User: The target is a DUF1828 domain-containing protein from Levilactobacillus: MDTEARLRSYTNWLRQQYQITHLPDSNSDEISTPFLNHLNDNIRLYVSILNNDKIQLDDDGETLTNLELSGINLSAPLPMRIIQETCQNSAITQNEDTLQVISNTTNFPVIMHQLISTILRIDDISFLKLP

The starting design is an 82-residue minibinder: MEKLKVLYSIVSNGVYYFLVEFEGKKYLARYYNGKFHIRELPEEEVETVLEVLKRREAYPKRPSEKLILEKLKEEIEELLKQ

Computed backbone of the complex, before any changes:
């Protein structure tokens, strides 16, 4: 088995770790990812079609809410700077508690990768609660 | 015989949150996907946690699952007794 085959094995396994649930009340799809937050829960994403060409992908505010409920003061200078810089570097927008991106539907794999990466980096703010 | 007192509870996107008092201490209990995370709250965090829960309650994407709340309250009490 060469590296190309090993990479294909990983991506096939990775796809099998995702679950999709349709949410009819909000007309959105929930994606449960295999990535875990600081609570050891699967990170979830929400997909909404805004029109023929546009899609919204967001975390429904779970990332920042989980940090606040863990006792992190997100208004303190360091957490605030980490959130702002991380979002700016990945083209992710913070809208109140929600981390989101709106893009063309054809760009979905890229925006999904960037949002997951951003969520994971922001979730690491939980380490500031360590003694 | 101590009894769990639920001060506030919500459900949001399948996650159950309980702000509770048990034996003079306050806790935040979070239930999702069959798993509890329970954290004792220092008194200085209680008002902030309550404000966050109220803000979270305003933005539901999933239907409420209130019927299972009573069973979860019983399980929280059993876990805190350990």
């Amino acid at each position: 088995m060469d590296t190309e085959a090993r990479l294909r094995s990983y991506t096939n396994w990775l796809r099998q770790q995702y679950q999709i649930t349709h949410l009819p009340d909000s007309n959105s799809d929930e994606i449960s990812t295999p990535f875990l937050n600081h609570l050891n829960d699967n990170i979830r994403l929400y997909v909404s079609i805004l029109n023929n060409d546009k899609i919204q992908l967001d975390d429904d505010g779970e990332t920042l809410t989980n940090l606040e409920l863990s006792g992190i003061n997100l208004s303190a200078p360091l957490p605030m700077r980490i959130i702002q810089e991380t979002c700016q570097n990945s083209a992710i927008t913070q809208n109140e508690d929600t981390l989101q991106v709106i893009s063309n539907t054809t760009n979905f794999p890229v925006i999904m990768h960037q949002l997951i990466s951003t969520i994971l980096r922001i979730d690491d703010i939980s380490f500031l609660k360590l003694p | 015989m101590e009894k769990l007192k639920v001060l506030y509870s919500i459900v949001s996107n399948g996650v159950y949150y309980f702000l509770v008092e048990f034996e003079g201490k306050k806790y935040l209990a979070r239930y999702y996907n069959g798993k509890f995370h329970i954290r004792e709250l220092p008194e200085e965090e209680v008002e902030t946690v309550l404000e966050v829960l109220k803000r979270r309650e305003a933005y539901p994407k999933r239907p409420s699952e209130k019927l299972i709340l009573e069973k979860l309250k019983e399980e929280i009490e059993e876990l805190l007794k350990q």

What is the site like?

Expert: The target offers an acidic patch around Asp60 and Glu62, a helix bearing Glu68, Leu69 and Ser70, and a loop from Leu39 to Asp41, with Arg44 and Tyr46 on neighbouring strands. All structures and effects here come from computational prediction rather than measurement. Each mutant is compared with the incumbent, the best design so far.

User: What does N33E do?

Expert: Predicted binding is essentially unchanged. Neither asparagine nor glutamate at this binder loop position holds a lasting contact with the target, so the starting design stays.

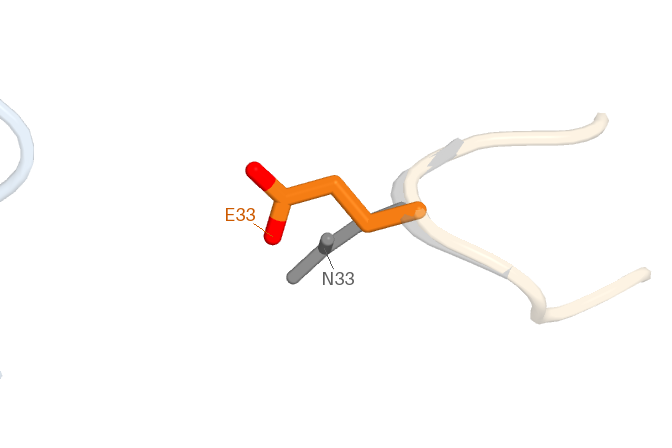
N33E, with the old side chain gray and the new orange; target residues, blue in these close-ups, are too distant to appear. In every panel, a dashed line is a polar contact in that particular model; a bond that most other predictions lack is treated as absent in the text.

User: And K61E?

Expert: It is neutral in the prediction and is not kept. The binder's loop residue Lys61 lies against the target's Ser26 and Tyr46 and forms salt bridges with Asp58 and Asp60. Glutamate only grazes Asp60, while the binder's Arg62 picks up Ser26. Those bridges appear dispensable.

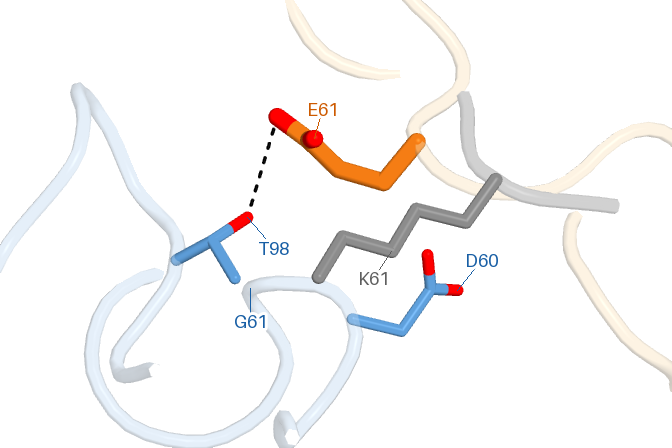
K61E near target Asp60, Gly61 and Thr98, with the old binder overlaid on the new pose.

User: What about R39H, V49I and R56A together?

Expert: This mutant is a far poorer predicted binder. In the incumbent, strand residue Arg39 hydrogen-bonds to the target's Leu69 backbone, helix residue Val49 touches Leu69, and loop residue Arg56 bridges to target Asp60 and Glu62. The mutant cannot be placed reliably, and no single substitution can be blamed.

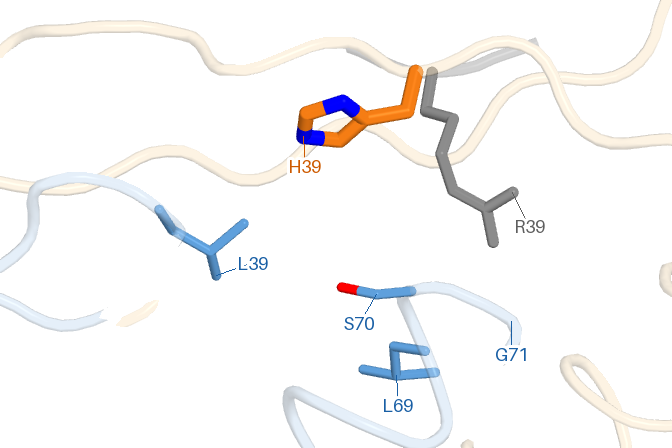
R39H overlaid on the earlier pose, near target Leu39, Leu69 and Ser70.

User: How do R30K, Y32L and L53R fare?

Expert: They are predicted to destabilize the complex greatly. The binder's strand residues Arg30 and Tyr32 originally pair with target Asp41 and Arg44 respectively, and its helical Leu53 rests on Leu69. Losing tyrosine's hydrogen bond or putting charge beside a leucine could hurt, but the mutant's pose is too uncertain to tell.

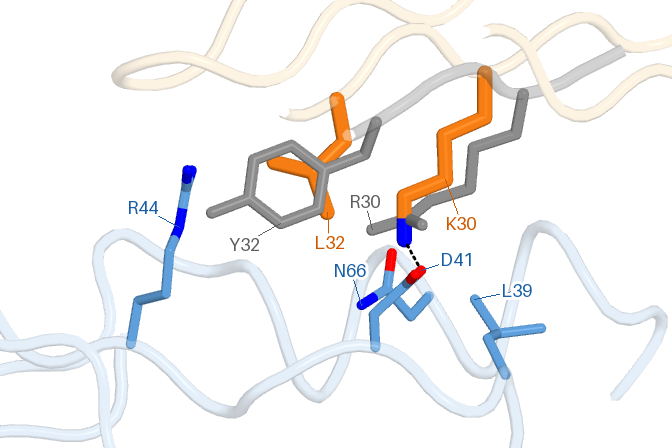
R30K and Y32L near target Leu39, Asp41 and Arg44.

User: And K35L?

Expert: It is neither a better nor a poorer predicted binder, so the incumbent stands. On the binder's strand, Lys35 hydrogen-bonds to the target's Asn40 backbone and pairs with Asp41. Leucine does neither, suggesting these links add little.

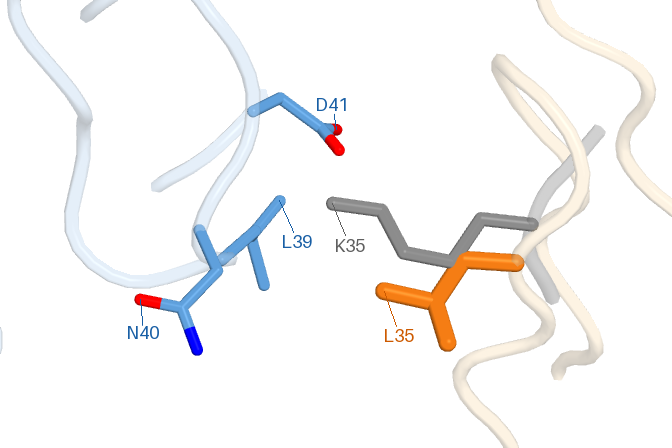
K35L beside target Leu39, Asn40 and Asp41.

User: What happens with H37E, V52N and R55N?

Expert: The result is a much poorer predicted binder. Before the change, the binder's strand residue His37 hydrogen-bonds to the target's Leu39 backbone, while its helix sets Val52 against Glu68 and Leu69 and Arg55 against Glu68 and Asp97. Lost nonpolar contact and charge pairing may both matter, though no dependable pose emerges.

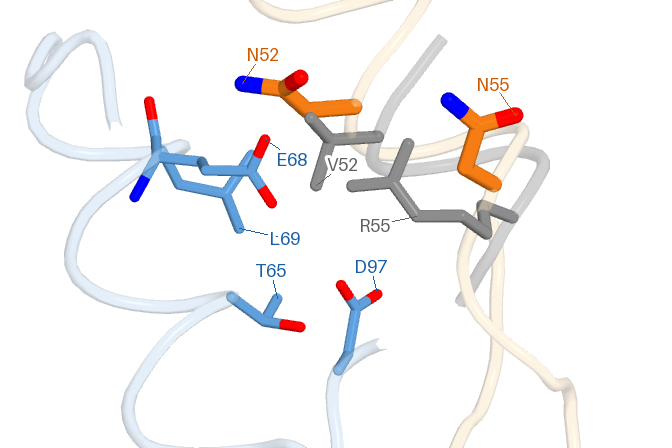
V52N and R55N overlaid on the earlier pose, near target Glu68, Leu69 and Asp97.

User: What about R39W alone?

Expert: It is predicted to destabilize the complex. Tryptophan leans on target Leu39, giving up arginine's contact with Ser70 and hydrogen bond to the Leu69 backbone. The binder's Arg55 also loses its bridge to target Asp97. A long, flexible donor seems to suit this spot better.

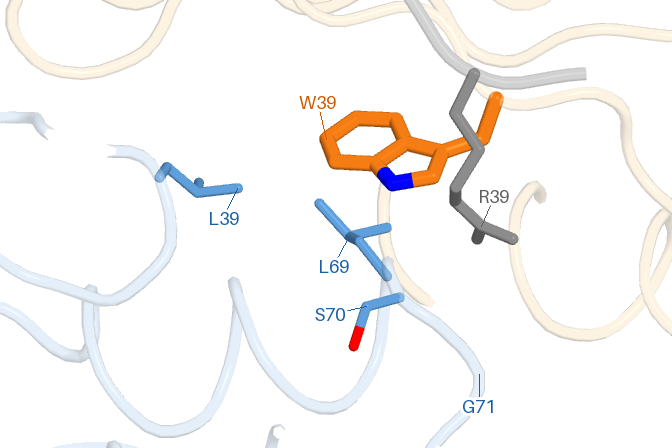
R39W among target Leu39, Leu69, Ser70 and Gly71.

User: And Y32E, V52L and K61M?

Expert: Together they make a far poorer predicted binder, with no trustworthy pose. Glutamate replaces a ring lying against the target's Asp41 and could repel it, leucine adds bulk by Leu69, and methionine cannot bridge to Asp58 or Asp60. Since K61E is tolerated, the first two are likelier suspects.

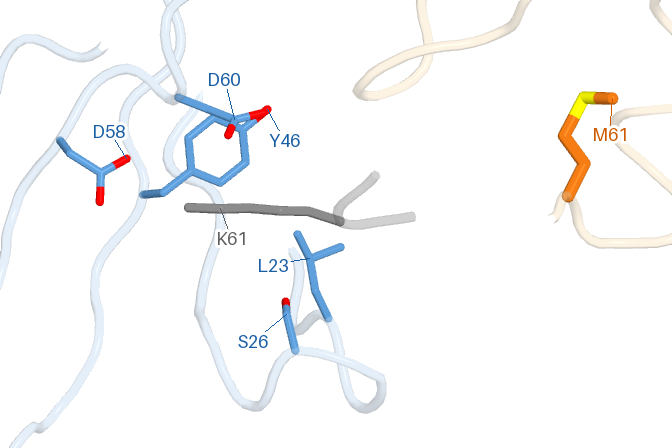
K61M overlaid on the earlier pose, near target Tyr46, Asp58 and Asp60.

User: How about K35R, L53A and K61R?

Expert: Predicted stability stays about level, and none is kept. The binder's Arg35 adds a hydrogen bond to the target's Leu39 backbone, and Arg61 retains lysine's salt bridges. Ala53 loses target Leu69, while binder Val52 and Arg56 gain Thr65. Gains and losses may cancel.

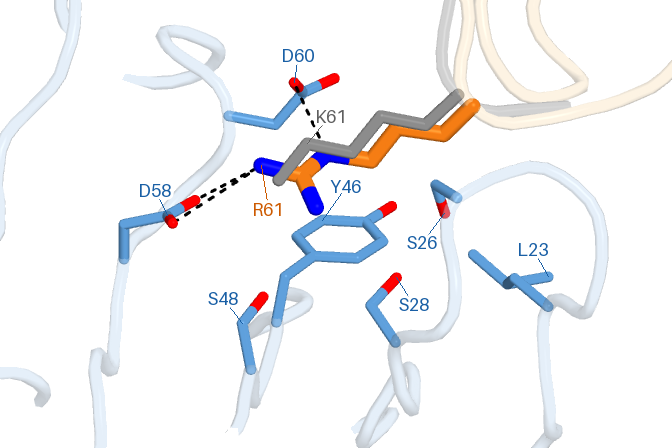
K61R near target Tyr46, Asp58 and Asp60.

User: What does R62E do?

Expert: It gives a poorer predicted binder. The binder's loop residue Arg62 touches target Leu23 and pairs with Glu30, despite sitting near Arg44. Glutamate keeps neither contact, and binder Lys61 lies less closely against target Asp60. Reversing the charge probably costs a useful attraction.

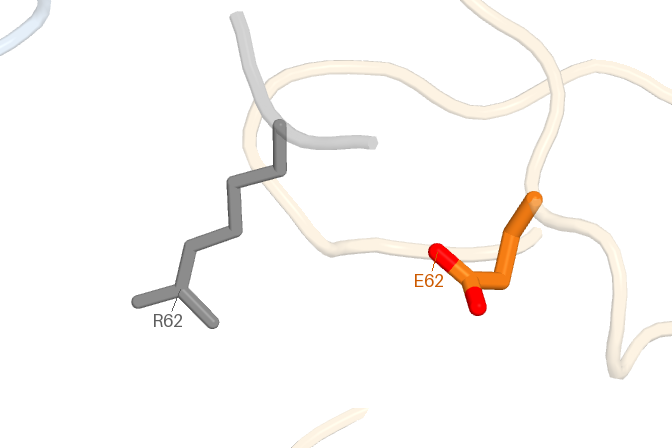
R62E with the old binder overlaid on the new pose, and no target residue near enough to draw.

User: And N13R, Y32H and H37W?

Expert: This mutant is a better predicted binder and becomes the incumbent. In a binder loop, Arg13 keeps the backbone hydrogen bond to target Arg44, trades asparagine's hydrogen bond with Asp60 for a salt bridge, and reaches Tyr46. His32 hydrogen-bonds to target Asp41 instead of Arg44, still touching both. Trp37 gives up histidine's backbone bond but spans target Leu39 and Ser70. The binder's Lys35 loses its bridge to Asp41. Charge pairing and a broader ring plausibly help, but the credit belongs to the set.

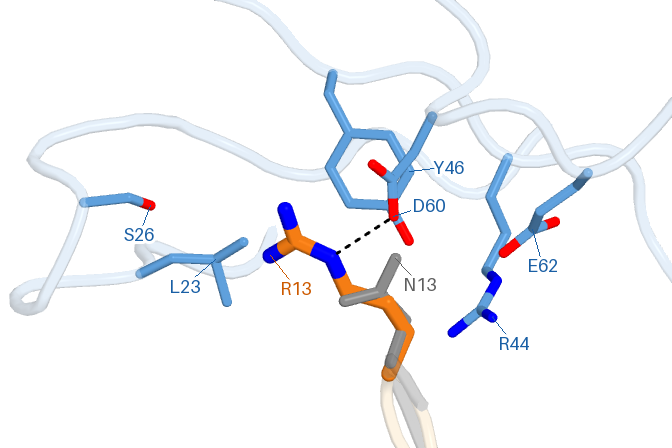
N13R near target Arg44, Tyr46 and Asp60.

User: What about E74V?

Expert: It makes no appreciable difference to predicted binding and is left behind. This position in the binder's second helix engages the target with neither side chain.

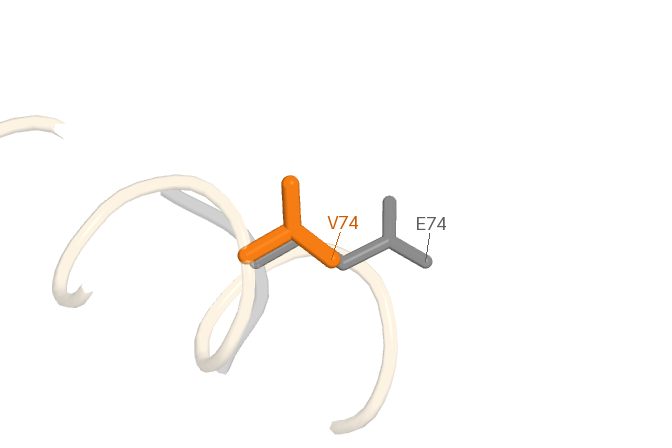
E74V, with no target residue close enough to show.

User: And A58P?

Expert: It is predicted to stabilize the complex and is carried forward. Neither residue in this binder loop has a steady target contact, so contacts do not explain the gain. Proline might stiffen the loop that presents Arg56.

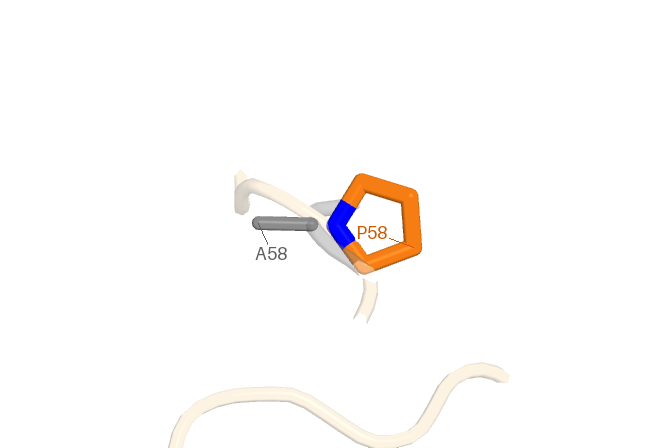
A58P, with no target residue within drawing range.

User: How does R56H fare?

Expert: The mutant is a poorer predicted binder. The incumbent's Arg56 forms a salt bridge with target Asp60, hydrogen-bonds to its backbone and rests on Thr65. Histidine merely brushes Thr65, probably lacking the reach and charge for this acidic patch.

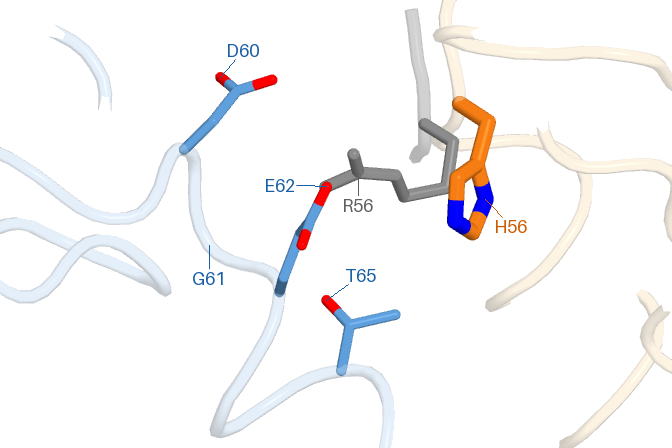
R56H near target Asp60, Glu62 and Thr65.

User: And V52L by itself?

Expert: It is predicted to destabilize the complex. Leucine touches target Glu68 and Leu69 just as valine does, so the contacts leave this unexplained. The space may favor a compact side chain, which would also fit the earlier triple mutant containing V52L.

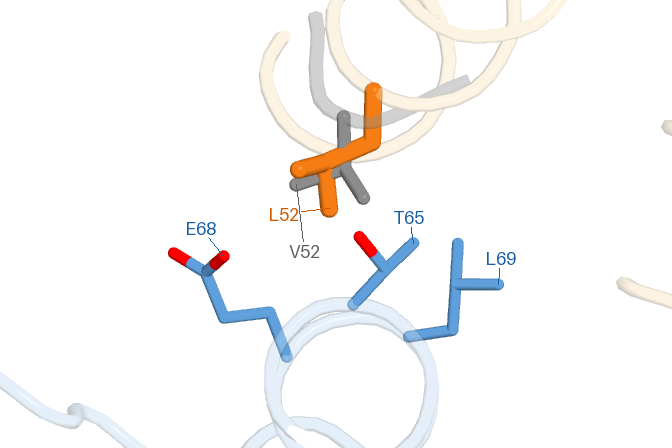
V52L against target Thr65, Glu68 and Leu69.

User: What about Y59D?

Expert: It yields a better predicted binder, the new incumbent. Neither tyrosine nor aspartate in this binder loop steadily touches the target, and binder Arg56 even loses target Thr65. The contacts offer no reason, though an effect on loop shape is possible.

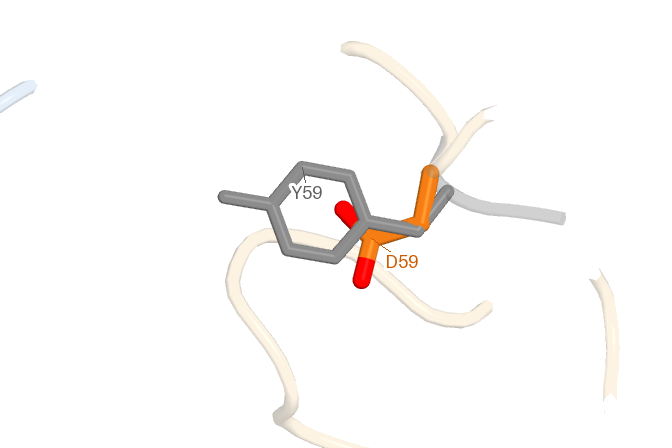
Y59D, with no target residue nearby to draw.

User: And R30H?

Expert: Predicted binding holds steady, and the substitution is not adopted. Histidine still lies against target Leu39 and Asp41. It loses arginine's salt bridge to Asp41 but also the like-charge encounter with Arg44, perhaps an even trade. Binder Arg56 regains target Thr65.

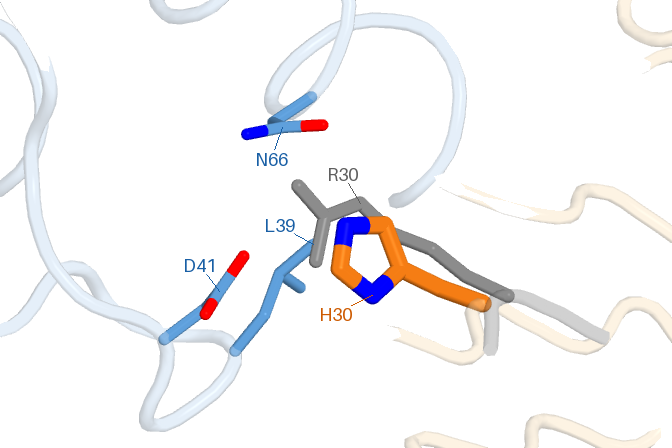
R30H beside target Leu39, Asp41 and Asn66.

User: What does L28E do?

Expert: A poorer predicted binder results. This binder strand position still touches target Leu69, but now sets a carboxylate against a nonpolar side chain, which is probably costly. The binder's Trp37 also loses target Ser70.

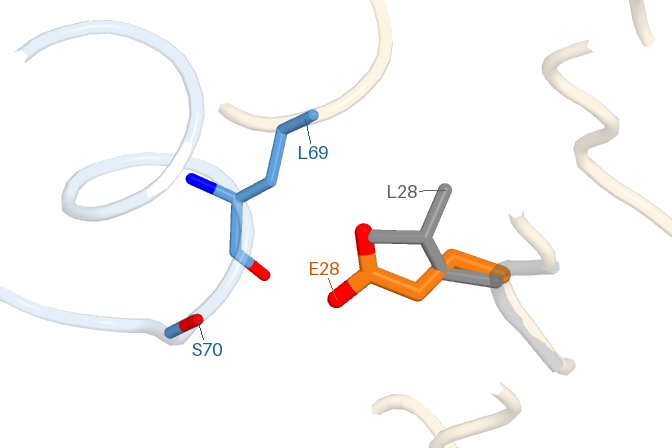
L28E beside target Leu69 and Ser70.

User: Which design is best overall?

Expert: The one carrying N13R, Y32H, H37W, A58P and Y59D is a far better predicted binder than the start, with a confidently modelled interface. Its sequence is: MEKLKVLYSIVSRGVYYFLVEFEGKKYLARYHNGKFWIRELPEEEVETVLEVLKRREPDPKRPSEKLILEKLKEEIEELLKQ

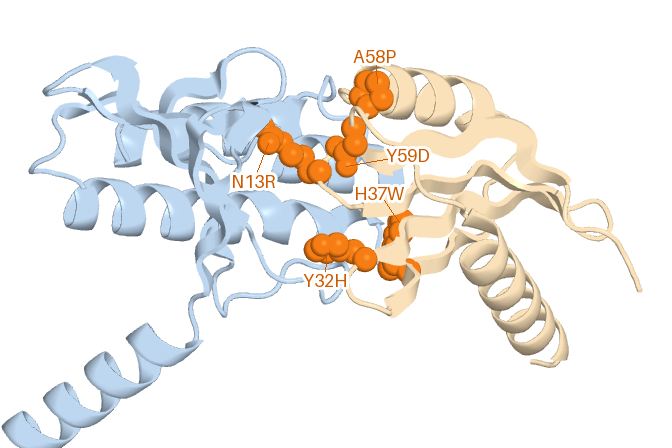
The final complex, target pale blue and binder pale orange, with side chains that differ from the start as orange spheres.

User: What does this target want from a binder?

Expert: The predictions favor surrounding the target's Leu69 with the binder's Tyr17, Leu28, Val52 and Leu53, with position 28 nonpolar and 52 compact, while Arg39 hydrogen-bonds to the Leu69 backbone. They favor long, positive side chains facing the acids: binder Arg13 and Arg56 at target Asp60, and Arg55 at Glu68 and Asp97, though only Arg56 is tested alone. Along the target's Leu39 and Asp41, binder His32 and Trp37 are favored as a set with Arg13. Pro58 and Asp59 help the binder without steady contacts, while its positions 30, 33, 35, 61 and 74 tolerate the single substitutions tried. The binder changes to avoid are glutamate at 28 or 62, tryptophan at 39, leucine at 52 and histidine at 56.